Interviewer: The target is the PTS system glucose-specific EIIA component from Pseudoalteromonas, or possibly one domain of it: MRVLKQDFYSVKHAALAIHAPFSGRVISQGDAMNPLVRNRLLGLGVELEISNYQLFAPFSGTLLSVNQGGLEFAFKSKQGLKLLVLVNLDEQSLPMTGFKQHLKVGDLVSAGQLVASFDFRKQHHSVFASILLLEPERLNKVLDKCYYQASRVTAANDILFKLTKRINHD

The starting design is an 81-residue minibinder: DPPGFTVEGITVPATPIELALLERFPLDENPDPDERAVFREIARRAGPIIVRDGPEPDLSIAIAANKDDPSILDVFIVRRR

Where do the two meet?

Designer: At a hydrophobic patch formed by the target's Pro35, Leu36, Leu41, Leu42, Leu84 and Leu134, alongside its polar Arg38, Asn39, Asn67, Gln68 and Glu72. The binder covers this site with strands, loops and its first helix. Every structure and outcome here comes from prediction, not measurement.

Interviewer: Each trial is compared with the baseline, the best design so far. The first is L73I. What does that leucine touch?

Designer: The binder's Leu73, in strand 4, has no consistent contact with the target. The change is predicted to be beneficial and enters the baseline. Ile73 has no consistent contact either, though binder Ile77 now meets target Asn39. The effect may be indirect, since beta-branched residues such as isoleucine suit strands.

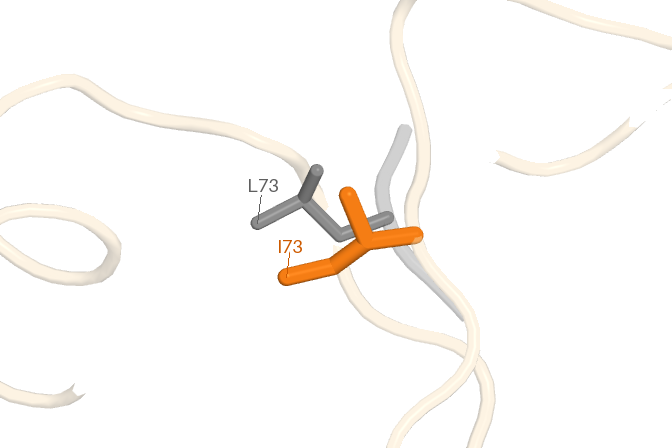
The binder change L73I, with the old side chain gray and the new one orange; target residues, blue in close-ups, are too distant to be drawn. The close-ups each come from a single predicted structure, whose polar contacts are dashed; the text follows the consensus of the predictions, so the two can differ.

Interviewer: What about I10V together with R24P?

Designer: Binder Ile10, in strand 1, rests on target Pro35 and Leu36, while binder Arg24, in helix 1, hydrogen-bonds to the backbone of target Leu41. The pair is predicted to be strongly deleterious. Val10 keeps only Leu36, Pro24 loses the hydrogen bond, and packing is lost elsewhere too. Proline may distort the helix, but this trial cannot divide the blame.

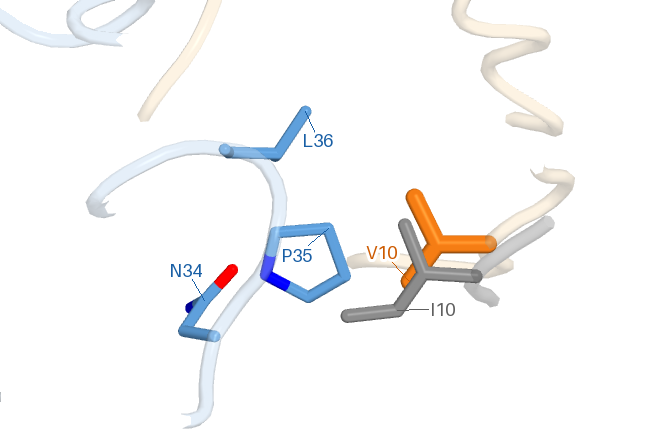
I10V on the binder, with target Asn34, Pro35 and Leu36.

Interviewer: And I10L alone, at that same contact with the target's Pro35 and Leu36?

Designer: That is predicted to be deleterious, so isoleucine stays. Leu10 touches both partners, but binder Ile77 loses target Asn39. The local contacts don't explain the result; perhaps isoleucine's branching fits the strand better.

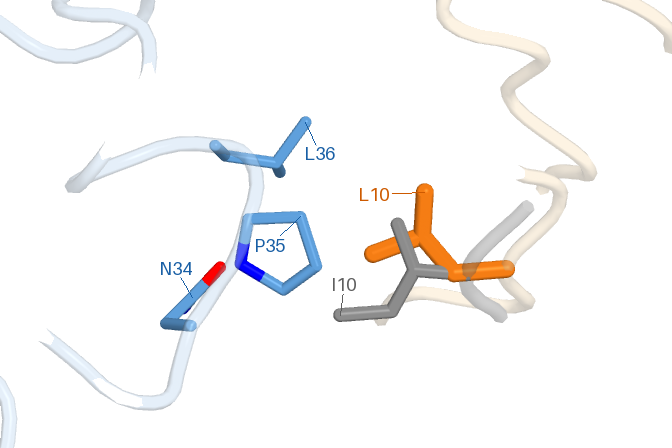
The binder's I10L beside target Asn34, Pro35 and Leu36.

Interviewer: How does L21F fare?

Designer: Binder Leu21, in helix 1, lies against target Leu42 and Leu134. Phenylalanine is predicted to be highly deleterious and is dropped. The ring keeps those partners and adds target Leu41 and Gly43, but the binder's Thr15, Leu22 and Ile77 lose packing. Its bulk probably disturbs the fit of the wider interface.

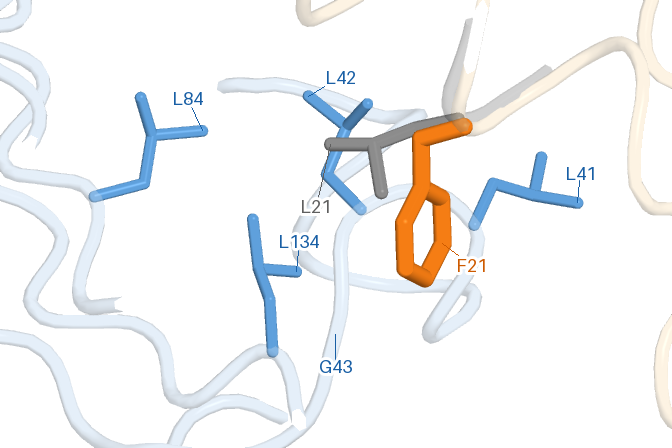
L21F on the binder, among target Leu41, Leu42, Gly43, Leu84 and Leu134.

Interviewer: What happens with L22I and F25W combined?

Designer: Binder Leu22, in helix 1, contacts target Leu42, and binder Phe25, in the following loop, contacts target Leu41. The combination is predicted to be neutral, leaving the baseline unchanged. Ile22 only grazes target Leu36 and Leu42, while Trp25 keeps Leu41 and hydrogen-bonds to its backbone. A loss and a gain may cancel, or neither may matter much.

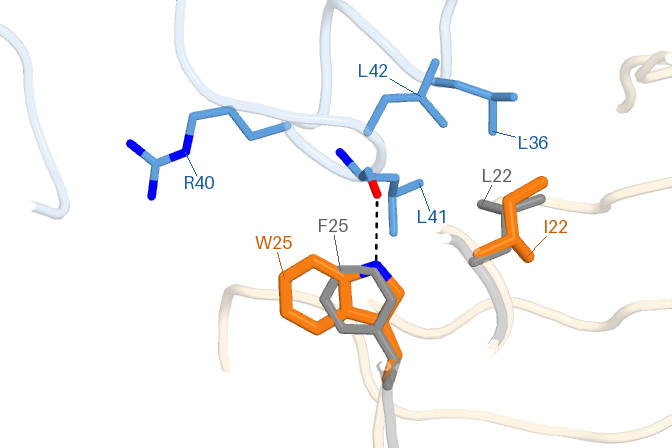
Binder changes F25W and L22I, with target Leu36, Arg40, Leu41 and Leu42.

Interviewer: And P13T with I61W?

Designer: Binder Pro13, in strand 1, sits against target Gln68, and binder Ile61, in strand 3, against target Leu41. Together the changes are predicted to be severely deleterious, and neither is kept. The binder sits differently, with Thr13 brushing target Pro35 and Trp61 against target Asn39, Arg40 and Leu41. The larger ring, the loss of a rigid proline, or both could cause the shift.

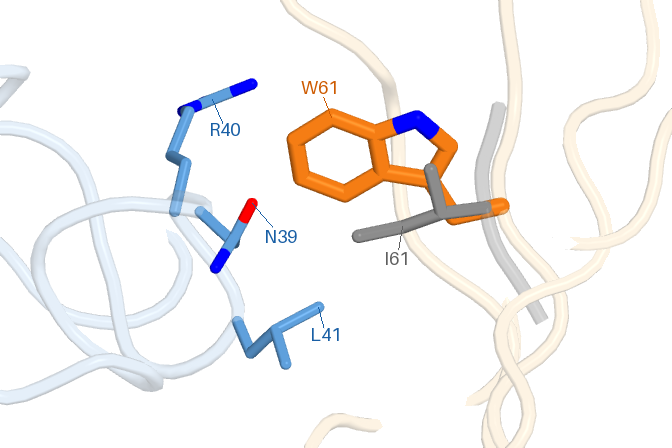
I61W near target Asn39, Arg40 and Leu41, with the old binder laid onto the new pose.

Interviewer: What does E18I do?

Designer: Binder Glu18, in helix 1, touches target Leu42 and lies near target Glu72, another negative charge. Replacing it is predicted to be beneficial, and the baseline takes the change. Ile18 retains Leu42. Elsewhere, binder Ile10 and Arg24 gain target Asn34 and Glu135 respectively, while binder Leu22 loses Leu42. Isoleucine likely removes charge repulsion while still reaching the hydrophobic surface.

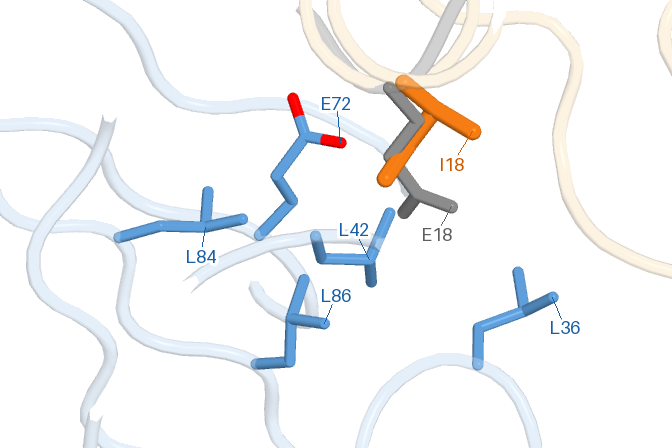
The binder's E18I, with target Leu36, Leu42, Glu72, Leu84 and Leu86.

Interviewer: How about V12Y plus L21A?

Designer: Binder Val12, in strand 1, touches target Leu36, and binder Leu21 still meets target Leu42 and Leu134. This pair is predicted to be beneficial, so both carry forward. Tyr12 keeps Leu36 and adds packing and a hydrogen bond with target Gln68. Ala21 keeps only Leu42, but binder Ile17 gains target Ala74 and Leu134, and binder Pro55 gains target Arg40, as some other contacts lapse. Alanine may let the helix settle, or tyrosine's reach may help; neither earns the credit alone.

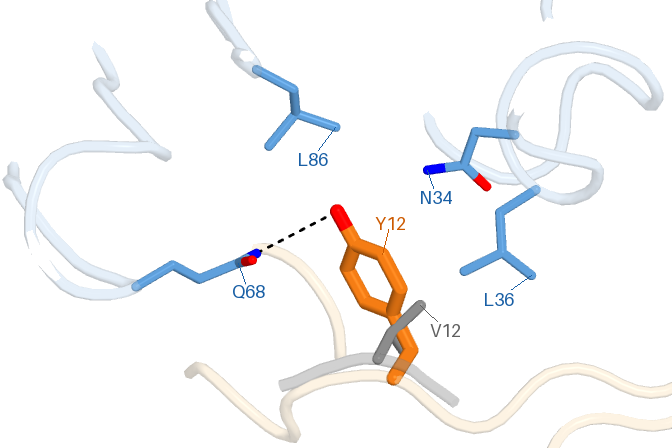
V12Y on the binder, beside target Asn34, Leu36, Gln68 and Leu86.

Interviewer: Binder Ile18 rests on target Leu42. What comes of I18V?

Designer: It is predicted to be strongly deleterious, and Ile18 remains. Valine makes no lasting target contact, binder Tyr12 loses target Gln68, and binder Pro55 loses target Arg40. Glutamate and isoleucine both reach Leu42, so valine seems too small despite being hydrophobic.

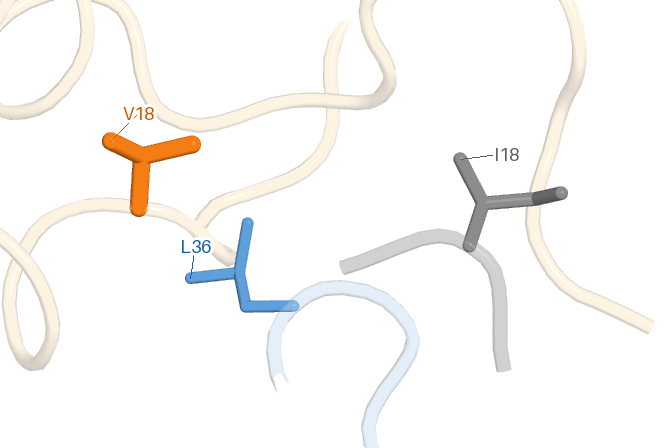
I18V and target Leu36, with the old binder laid onto the new pose.

Interviewer: And P55W?

Designer: Pro55, in a binder loop, leans on target Arg40. Tryptophan there is predicted to be highly deleterious and is not adopted. The binder can no longer be placed reliably, so its new contacts are unknown. The loop may need proline's rigidity or lack room for a large ring.

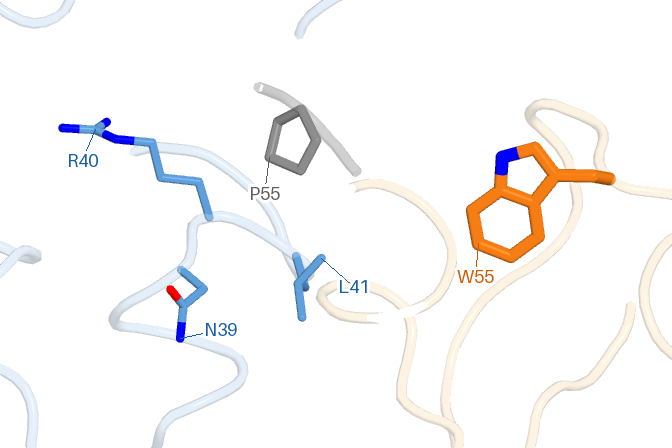
P55W near target Asn39, Arg40 and Leu41, with the variant laid onto the earlier design's pose.

Interviewer: What about R24Y?

Designer: In this baseline, binder Arg24 hydrogen-bonds to the backbone of target Arg40 and Leu41 and forms a salt bridge with target Glu137. The change is predicted to be severely deleterious, so arginine stays. No dependable arrangement of the complex emerges. Presumably tyrosine cannot replace arginine's positive charge and multiple hydrogen-bond donors.

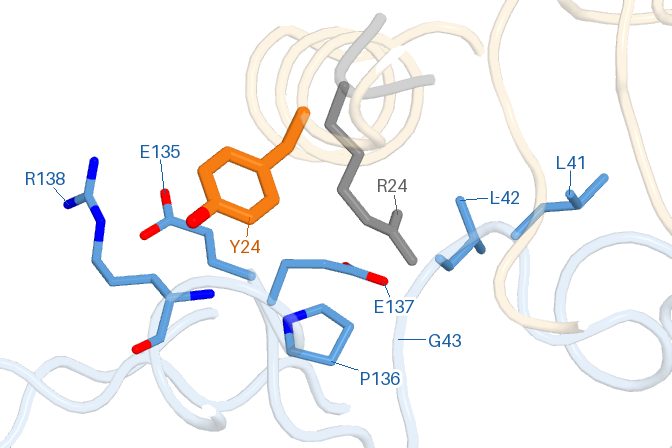
The binder's R24Y, with target residues including Leu41, Leu42, Glu135 and Glu137.

Interviewer: Binder Tyr12 contacts target Leu36 and Gln68, hydrogen-bonding to the latter. How does Y12Q compare?

Designer: It is predicted to be neutral, and the baseline keeps tyrosine. Gln12 touches only Leu36. Binder Arg24 gains target Glu135, while binder Pro55 and Ile77 lose target Arg40 and Asn39 respectively. This suggests that neither the ring nor its bond to Gln68 is essential.

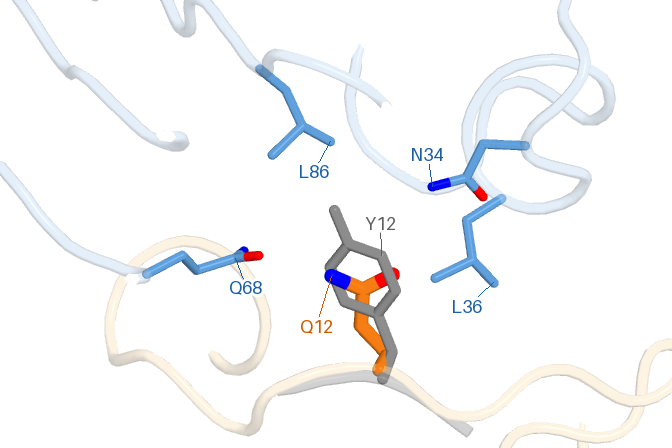
Y12Q on the binder, with target Asn34, Leu36, Gln68 and Leu86.

Interviewer: And R24L, replacing the binder arginine that engages the target's backbone and Glu137?

Designer: Leucine is predicted to be strongly deleterious and is set aside. The binder's placement becomes uncertain. Leucine suits helices, so the likelier problem is that its side chain offers neither hydrogen bonds nor charge, a shortfall partly or wholly shared by tyrosine and proline.

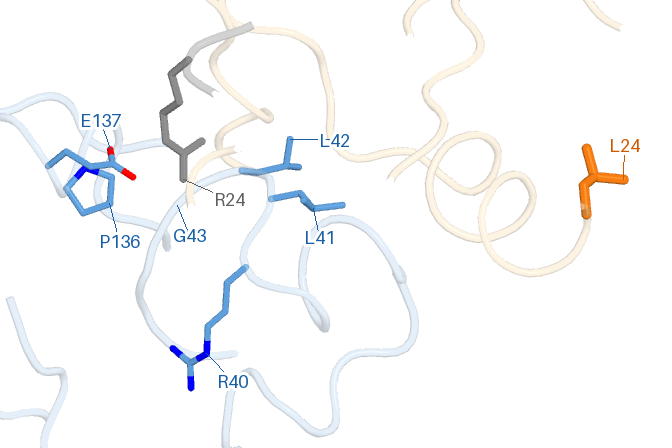
R24L near target Arg40, Leu41, Leu42 and Glu137, with the variant laid onto the earlier design's pose.

Interviewer: What does P16H do?

Designer: Binder Pro16, at the start of helix 1, only skims target Asn67. Histidine is predicted to be highly deleterious, so the baseline stands. The variant has no trustworthy position on the target. So faint an original contact doesn't explain this; proline may instead shape the entry into the helix.

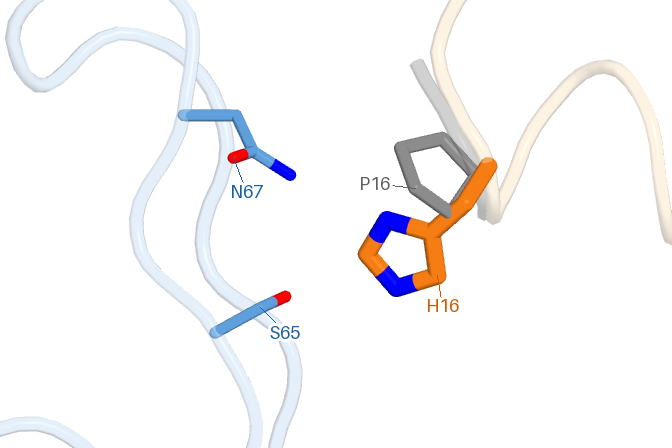
The binder's P16H beside target Ser65 and Asn67.

Interviewer: How does I10V fare on its own?

Designer: Binder Ile10 still covers target Pro35 and Leu36. Shortening it is predicted to be deleterious, and isoleucine is retained. Val10 holds neither partner consistently, and binder Tyr12 loses target Gln68, although binder Pro55 gains target Leu41. Taken with I10L, this suggests that both reach and shape matter here.

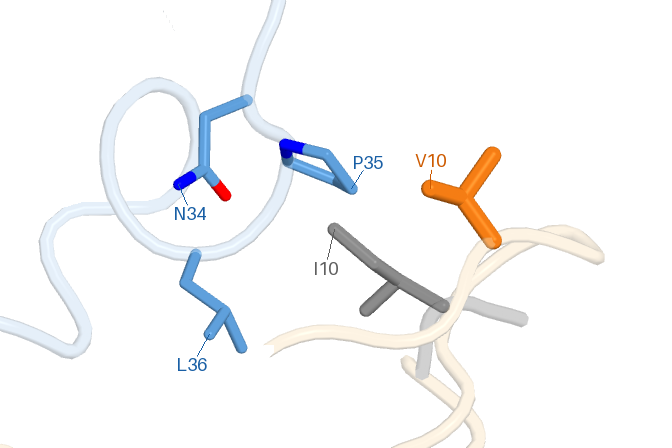
I10V on the binder, near target Asn34, Pro35 and Leu36.

Interviewer: Which design ranks highest overall?

Designer: The one carrying L73I, E18I, V12Y and L21A. Together they are predicted to be strongly beneficial relative to the start, and the interface is modelled with confidence. Its sequence is: DPPGFTVEGITYPATPIILAALERFPLDENPDPDERAVFREIARRAGPIIVRDGPEPDLSIAIAANKDDPSIIDVFIVRRR

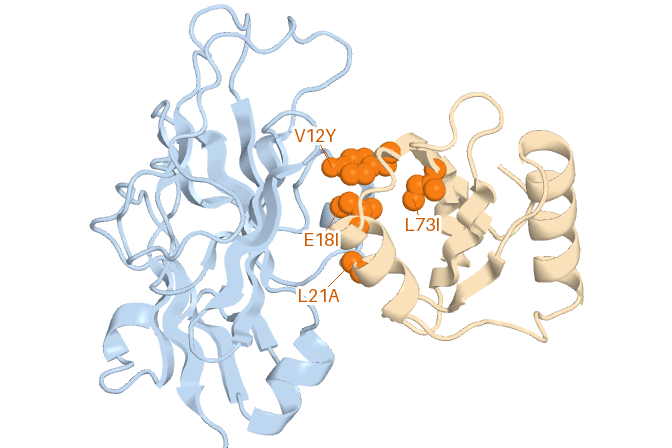
The whole final complex, with the target pale blue, the binder pale orange and side chains that differ from the start as orange spheres.

Interviewer: What does this target want from a binder?

Designer: The predictions favor closely fitted hydrophobic side chains: binder Ile10 on target Pro35 and Leu36, and binder Ile18 on target Leu42, with no negative charge facing target Glu72. The binder's Ile17, Phe25, Ile61, Val75 and Ile77 extend that cover. They also favor binder Arg24 as a polar anchor to the target's backbone and Glu137. Binder Glu8, Thr15 and Arg79 add modelled polar links to target Arg38, Glu72 and Asn39 respectively, though no trial varies them.

Elsewhere on the binder, the predictions favor keeping Pro16, Pro55 and Ile73, and they accept tyrosine or glutamine at position 12 alongside a small Ala21. They argue against valine at 10 or 18, leucine at 10, large rings at 21 or 55, P13T combined with I61W, and giving up the arginine at 24.